Mutating a nanobody against a DUF4440 domain-containing protein

A lone phenylalanine, set among the alanines of a largely helical surface, was the most distinctive residue of the site on this target, a DUF4440 domain-containing protein from Bacteroidota. The binder was a nanobody of 112 residues. All structures and binding effects here were computed rather than measured, and they could be mistaken.

Target sequence: MNKKNYFHIATAFIALSLFSVACSSPAPEEAAVPEAMQEPIAATPDMAAIKAEIQALEIAWAAADNAGDVAALLAFYTDDAVSMGGDSPMAVGKAAIQKEIEASMASRPAGTTVKYEVLDVFGNENTVTEVGKTTRMDASGKVISSGKYMAVWEKRDGKYLCVADISNNDSKEN

Starting nanobody: EVQLVESGGGLVQAGGSLRLSCVASGITIDKAILAWYRQPPGNERDWVATIVETDTFYADSVKGRFTVSRDNAKNTLYLQMNSLEPEDTATYYCWDWYRDIWGQGTLVTVSS

A model of the two together, with the target as the first chain:
Amino acid sequence: MNKKNYFHIATAFIALSLFSVACSSPAPEEAAVPEAMQEPIAATPDMAAIKAEIQALEIAWAAADNAGDVAALLAFYTDDAVSMGGDSPMAVGKAAIQKEIEASMASRPAGTTVKYEVLDVFGNENTVTEVGKTTRMDASGKVISSGKYMAVWEKRDGKYLCVADISNNDSKEN
Amino acid sequence: EVQLVESGGGLVQAGGSLRLSCVASGITIDKAILAWYRQPPGNERDWVATIVETDTFYADSVKGRFTVSRDNAKNTLYLQMNSLEPEDTATYYCWDWYRDIWGQGTLVTVSS
């Protein structure tokens, strides 16, 4: 555990100050709404910044995919992740996901590359649902197919990791 | 042993510039996902910038003022900070995503 990444622990302490009843305050707080116990109101998430963070990860994911780097690809997933490819059974956990990655690479035509583009993100800084676009190109850079995916990211120990993803091609051919 | 060591922090007046460095040892950074984060006093650590391959990404609060780059030959990540504002006061950290390794940080104080 990295001591510098205790973000999620620090937020718990702030909640205790929000439920105190301020007897010295005139009027609005004591009459309007009891604030006996509320979760701290999180700052509105900066979804543009989150989208940029996820896009950076997708650029790296594509680079790892294009390099055939199985270890780098697995590093994006949590140990308990679920991956749901279009033409295969659900893969649960890194061992099953590794087998699916290796099978996909073995069937890939030589010289093809992939690009992942984040179209939108939803959620908050701790749990992000991503909708994205896949583009596949041949060795000349010509687009040969496209697809889409949804990925769920969780921030675990300060690091976004994919806990689930699903994808399929836009057309039925290869 | 893998280490990241930041340097270049200090006291600067608003409107000034600083360049932070993060020297990596024990790894090569050419294929790393590298980021800068900052922790303002009394606040959580905020994302600042990320570099992947040749692509760079920035938080809106620093876009146009900060530039992340790296020199693979020197195994060093940089953050060029221009037009500094008091709100940029923070401890700045570099981070390697794959290895989940942080530097120890370098303090930047921007006076008004």

Residues are numbered sequentially along each chain, not by an antibody scheme. That phenylalanine was the target's F76, and the site also took in a helix face spanning A48 to A63 and a strand carrying K159 and L161. Every mutation was made in the nanobody, and each variant was compared with the parent sequence, meaning the best design up to that point.

1. D55E lengthened an acidic CDR2 residue that had only grazed the target's I59. In this binder, the mutation was predicted to boost binding. E55 rested against that isoleucine, probably because its extra methylene supplied nonpolar reach while keeping the charge. It was carried forward.

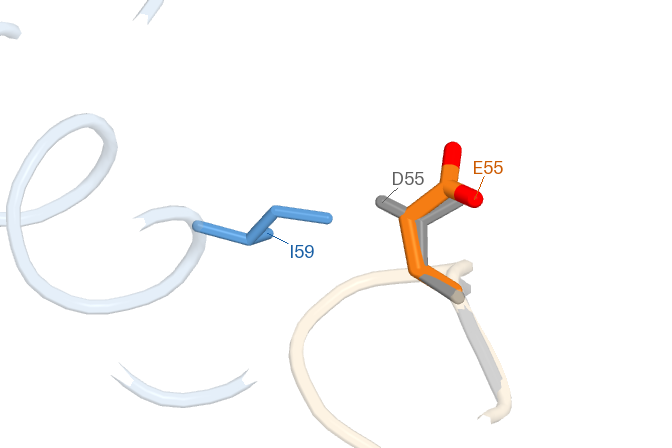
D55E beside the target's I59, with the old side chain in gray, the new one in orange and target residues in blue. These views use one predicted model apiece and draw its polar contacts as dashes; the discussion ignores those that don't recur across predictions.

2. I33L/V52F changed a CDR1 isoleucine lying against the target's A60 and F76, and a CDR2 valine lying against its A56, I59 and A60. With both in place, the binder was expected to bind far better. L33 kept only A60, while F52 covered I59, A60 and A63. The binder's E53 lost its packing on A63, and its Y98 lost a backbone hydrogen bond to K159. A broad ring plausibly suited the flat, alanine-rich helix, though neither mutation could be credited alone. Both entered the parent sequence.

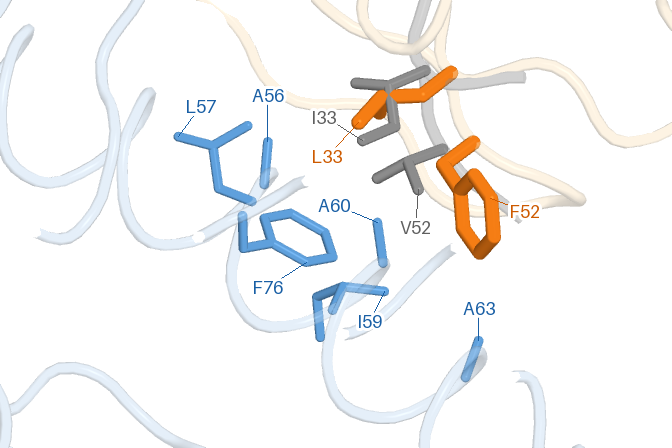
I33L/V52F with the target's A56, L57, I59, A60, A63 and F76.

3. L33F/D100I replaced the leucine on the target's A60 and a CDR3 aspartate at the fringe of its K159. Predicted affinity fell sharply relative to the parent sequence. No reliable bound arrangement emerged, so there were no new contacts to read. Crowding at position 33 or loss of charge near the lysine could have been responsible.

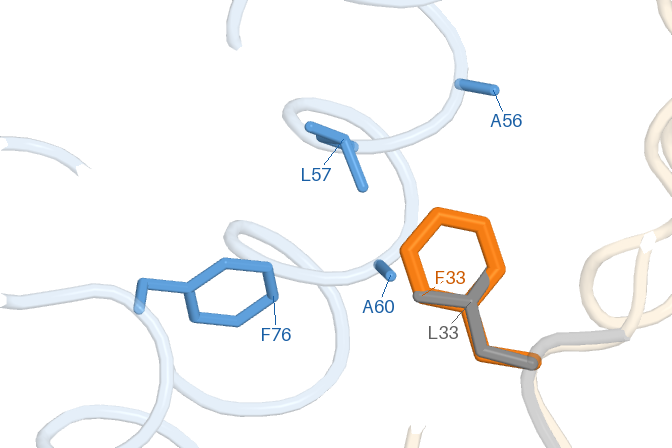
L33F overlaid on the parent's pose, with the target's A56, L57, A60 and F76.

4. L33V/Y98F shortened the leucine on the target's A60 and removed the hydroxyl from a CDR3 tyrosine that met its A72, A75 and F76. For this pair, computed binding was much lower. V33 hardly reached A60, and F98 kept A72 and F76 but not A75. The binder's E55 left the target's I59, although D100 settled against K159. Thinner hydrophobic packing was a likely cause.

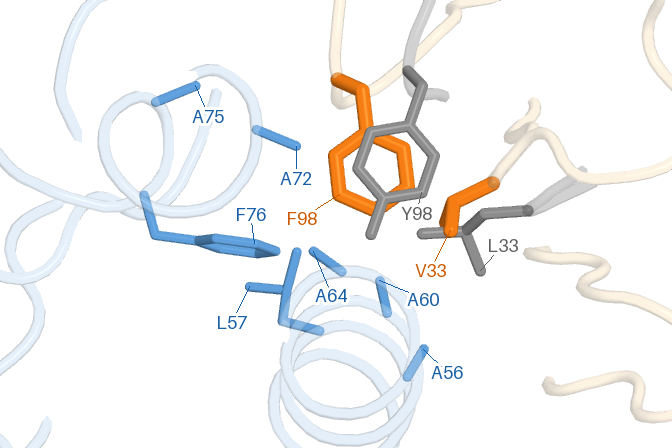
L33V/Y98F with target residues including A60, A72, A75 and F76.

5. L33V/F52W shrank the leucine on the target's A60 and enlarged the ring spanning its I59, A60 and A63. The modelled hold on the target became far looser. The complex could not be placed with confidence. Extra bulk at one position may have failed to make up for lost reach at the other, but no contacts were available to test that idea.

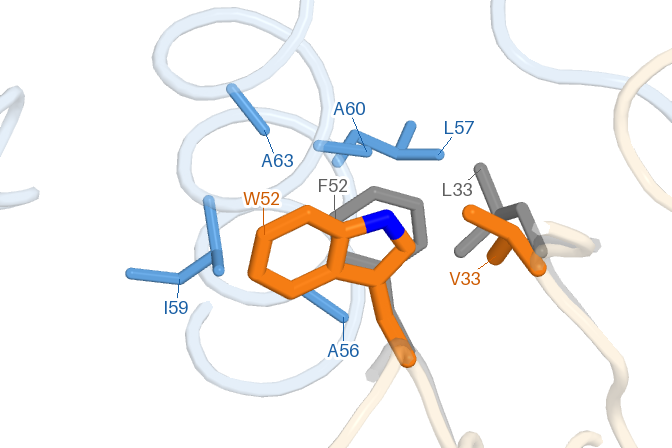
L33V/F52W overlaid on the parent's pose, with the target's A56, L57, I59, A60 and A63.

6. T50D/Y98G altered a CDR2 threonine resting on the target's A56 and the tyrosine covering its A72, A75 and F76. In this binder, the pair greatly reduced predicted binding, and no dependable pose was found. Burying a carboxylate against alanine is usually costly, and glycine leaves no side chain to cover a nonpolar patch, so either might have been enough.

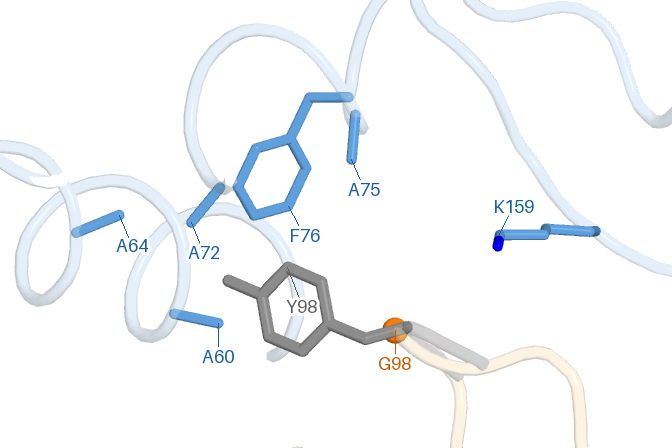
Y98G with target residues including A72, A75, F76 and K159.

7. L33F/F52M put a ring in place of the leucine on the target's A60, and a flexible chain in place of the ring on its I59, A60 and A63. With these mutations, the binder was expected to bind far worse. Its position on the target was uncertain. Both residues remained hydrophobic, which suggested that shape mattered here as well as nonpolar character.

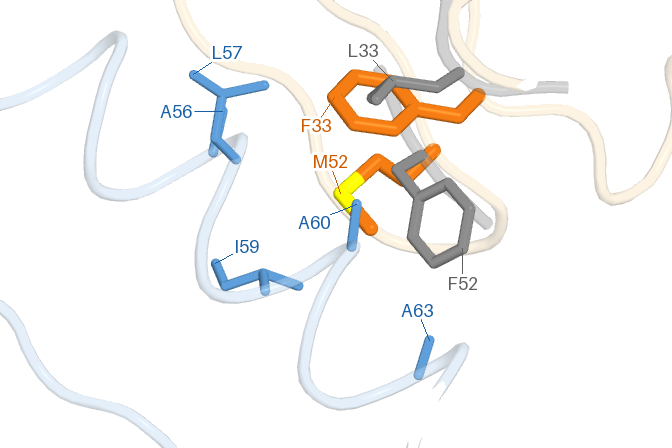
L33F/F52M with the target's A56, L57, I59, A60 and A63.

8. Y58F/W97F changed a CDR2 tyrosine that skimmed the target's A52 and a CDR3 tryptophan that engaged its L57, A75, F76, K159 and L161, with a backbone hydrogen bond to K159. Computed affinity dropped far below that of the parent sequence. F58 still only skimmed A52, whereas F97 lost both the packing and the hydrogen bond with K159. The binder's Y98 also left A75, and a new salt bridge from D100 to K159 did not compensate. The contacts pointed to the smaller ring at 97, although that mutation was not isolated.

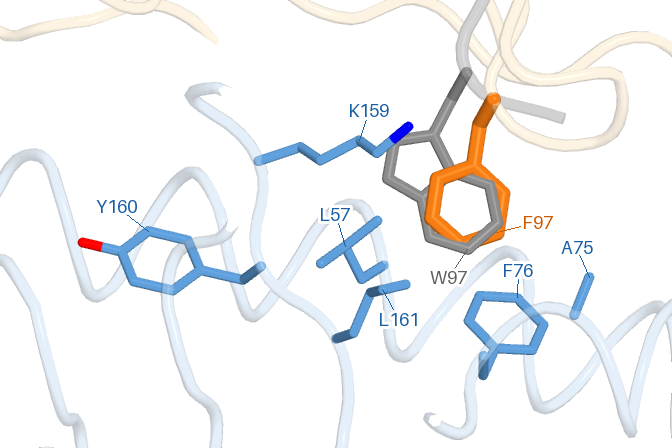
W97F with the target's L57, A75, F76, K159, Y160 and L161.

9. E53D/D100K modified two acidic binder residues with only marginal contacts, E53 to the target's A63 and D100 to its K159. For this variant, predicted binding was much lower, with no trustworthy model of the complex. A lysine at 100 might have repelled K159, but the shortening at 53 could also have contributed.

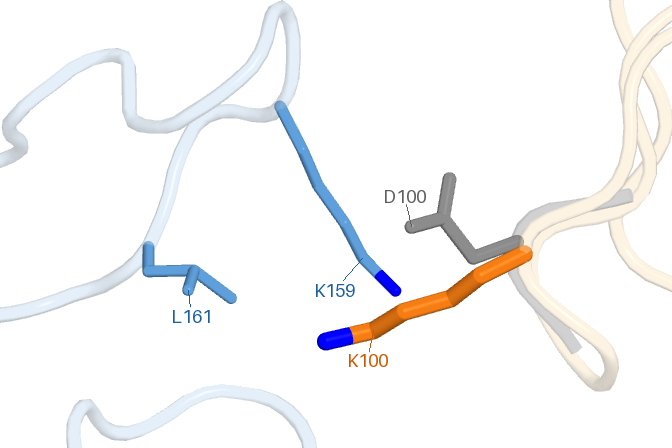
D100K overlaid on the parent's pose, with the target's K159 and L161.

10. A59I/Y98F enlarged a CDR2 alanine that scarcely reached the target's A49 and again removed the hydroxyl from the tyrosine on its A72, A75 and F76. The modelled hold became tighter. The binder's new I59 made proper contact with A49, and F98 retained the tyrosine's partners. Added packing at 59 was a plausible explanation, though the two effects were not separated. Both mutations joined the parent sequence, showing that Y98F, also present in variant 4, could fare differently in other company.

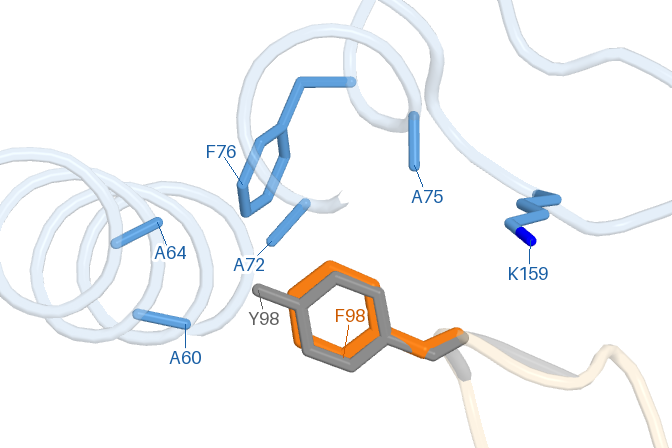
Y98F with the target's A60, A64, A72, A75, F76 and K159.

11. F98L/D100M replaced the ring on the target's A72, A75 and F76 and the aspartate near its K159. In this binder, the pair was predicted to reduce binding severely. No convincing docked structure resulted. Leucine may have covered the patch less well than a flat ring, and methionine offered the lysine no complementary charge.

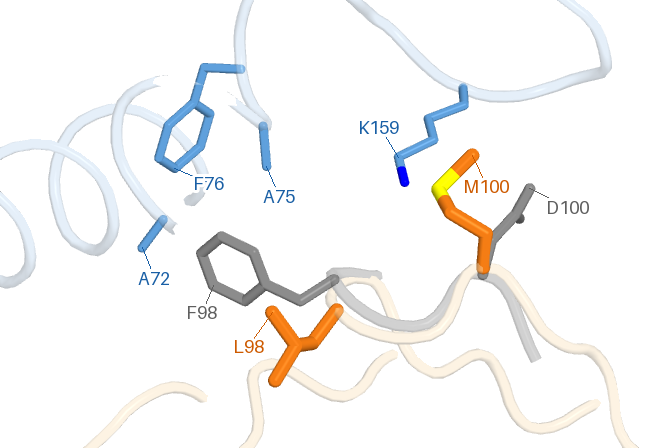
F98L/D100M overlaid on the parent's pose, with the target's A72, A75, F76 and K159.

12. L33F/F98Y enlarged the leucine on the target's A60 and restored the hydroxyl to the ring on its A72, A75 and F76. With both in place, the binder was expected to bind much worse. F33 spread over A56, L57 and A60, but Y98 missed A75 and the binder's W97 lost L161. Since tyrosine had served at 98 in earlier parents, the likelier explanation was that bulk at 33 disturbed the CDR3 fit.

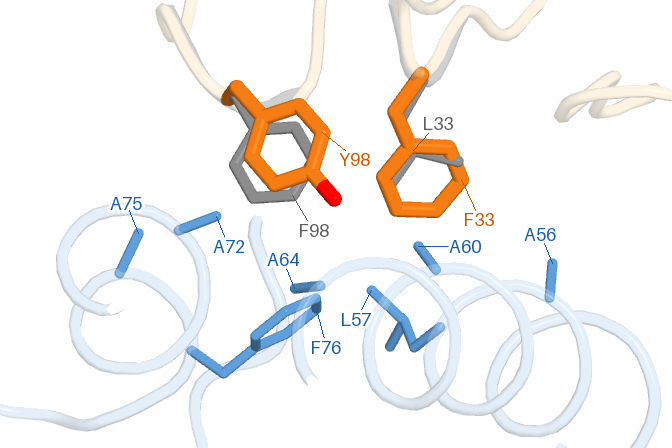
L33F/F98Y with target residues including A56, L57, A60, A72, A75 and F76.

13. L33V, this time alone, shortened the leucine that lay against the target's A60. Predicted affinity decreased relative to the parent sequence. V33 only brushed L57 and A60, so it was probably too short to fill the space. This supported a role for valine in the larger losses of variants 4 and 5, without necessarily explaining their full size.

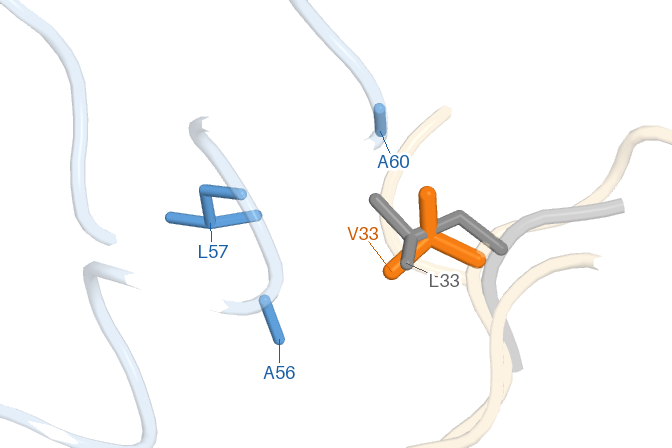
L33V with the target's A56, L57 and A60.

14. F52Y added a hydroxyl to the ring spanning the target's I59, A60 and A63. For this mutation, computed binding was lower. Y52 kept both alanines but lost the isoleucine. The polar tip may have shifted the ring on a surface that offered no side chain to hydrogen-bond with it.

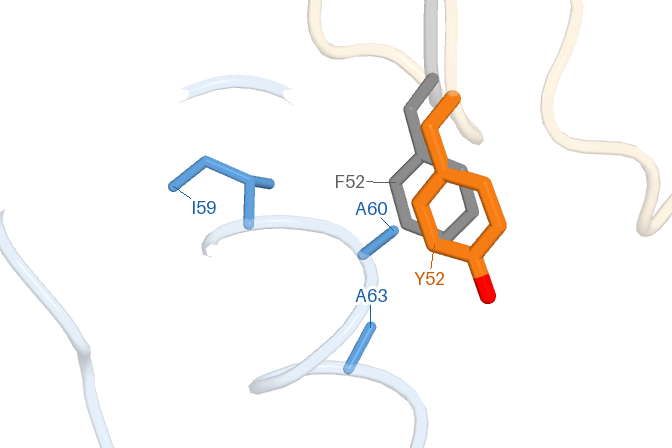
F52Y with the target's I59, A60 and A63.

15. D100W put a large aromatic residue in place of the aspartate that only just reached the target's K159. The predicted hold became far looser, and the binder had no well-defined pose. So slight an original contact did not explain so large a loss. Every variant that replaced D100 fared similarly, suggesting that its charge or its role in shaping CDR3 mattered, though only this one tested the position alone.

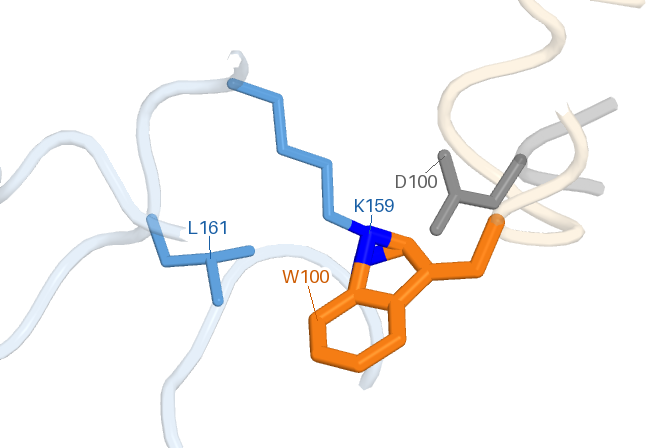
D100W with the target's K159 and L161.

16. F57Y added a hydroxyl to a CDR2 ring lying along the target's Q55, A56 and I59. In this binder, the mutation left predicted binding essentially unaltered. Y57 kept the same partners, so its hydroxyl probably faced solvent, at little cost or benefit. The parent sequence retained F57.

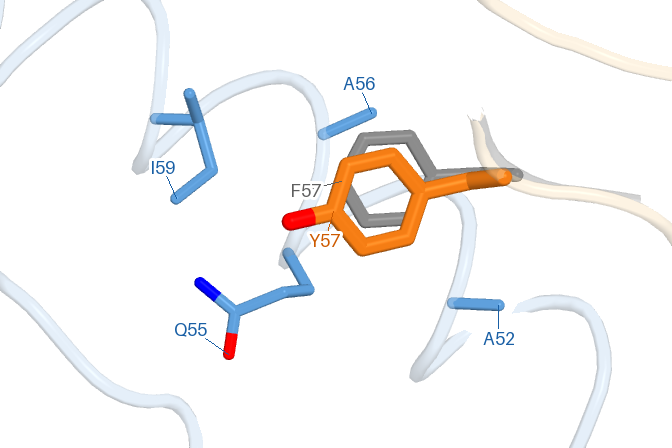
F57Y with the target's A52, Q55, A56 and I59.

17. F57P exchanged that same ring on the target's Q55, A56 and I59 for proline. With it in place, the binder was expected to bind worse. P57 kept A56 and I59 but lost Q55, and neighboring contacts rearranged. The binder's W47 traded A49 for A56, F52 traded I59 for A64, T50 left A56, and L33 gained F76. Losing the aromatic face, or constraining the backbone, probably shifted the binder along the helix.

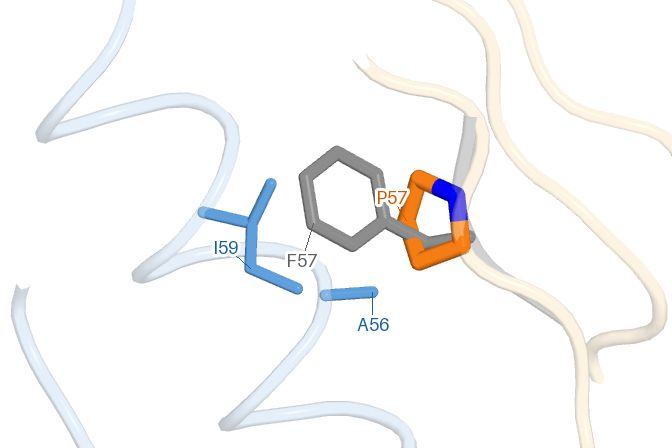
F57P with the target's A56 and I59, the parent binder overlaid on the variant's pose.

The best design overall was variant 10, which carried I33L/V52F/D55E/A59I/Y98F. It was predicted to bind far better than the starting nanobody, and its interface was modelled with confidence.

Final nanobody: EVQLVESGGGLVQAGGSLRLSCVASGITIDKALLAWYRQPPGNERDWVATIFETETFYIDSVKGRFTVSRDNAKNTLYLQMNSLEPEDTATYYCWDWFRDIWGQGTLVTVSS

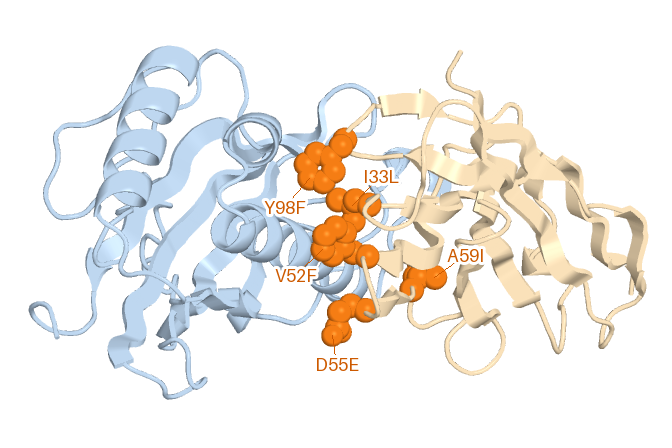
The whole final complex, with the target in pale blue, the binder in pale orange and side chains that differ from the start as orange spheres.

For this target, the predictions favored closely fitted hydrophobic side chains over its alanine-rich helices. In CDR3, they favored tryptophan at 97, reaching across the target's L57, A75, F76, K159 and L161, beside a phenylalanine at 98 on A72, A75 and F76. Along the long helix, they favored binder leucine at 33, phenylalanine at 52, either phenylalanine or tyrosine at 57, glutamate at 55 and isoleucine at 59, with threonine retained at 50. The binder's W47 and W95 added packing and its Y37 hydrogen-bonded to the target's E53, but none of these was varied.

The clearest things to avoid, in the predictions, were valine at 33, a hydroxyl on the ring at 52, proline at 57 and tryptophan in place of D100, which was best left as aspartate. Evidence from paired mutations also argued, less firmly, against phenylalanine at 33, a charge at 50, tryptophan or methionine at 52, a smaller ring at 97 and a nonaromatic residue at 98.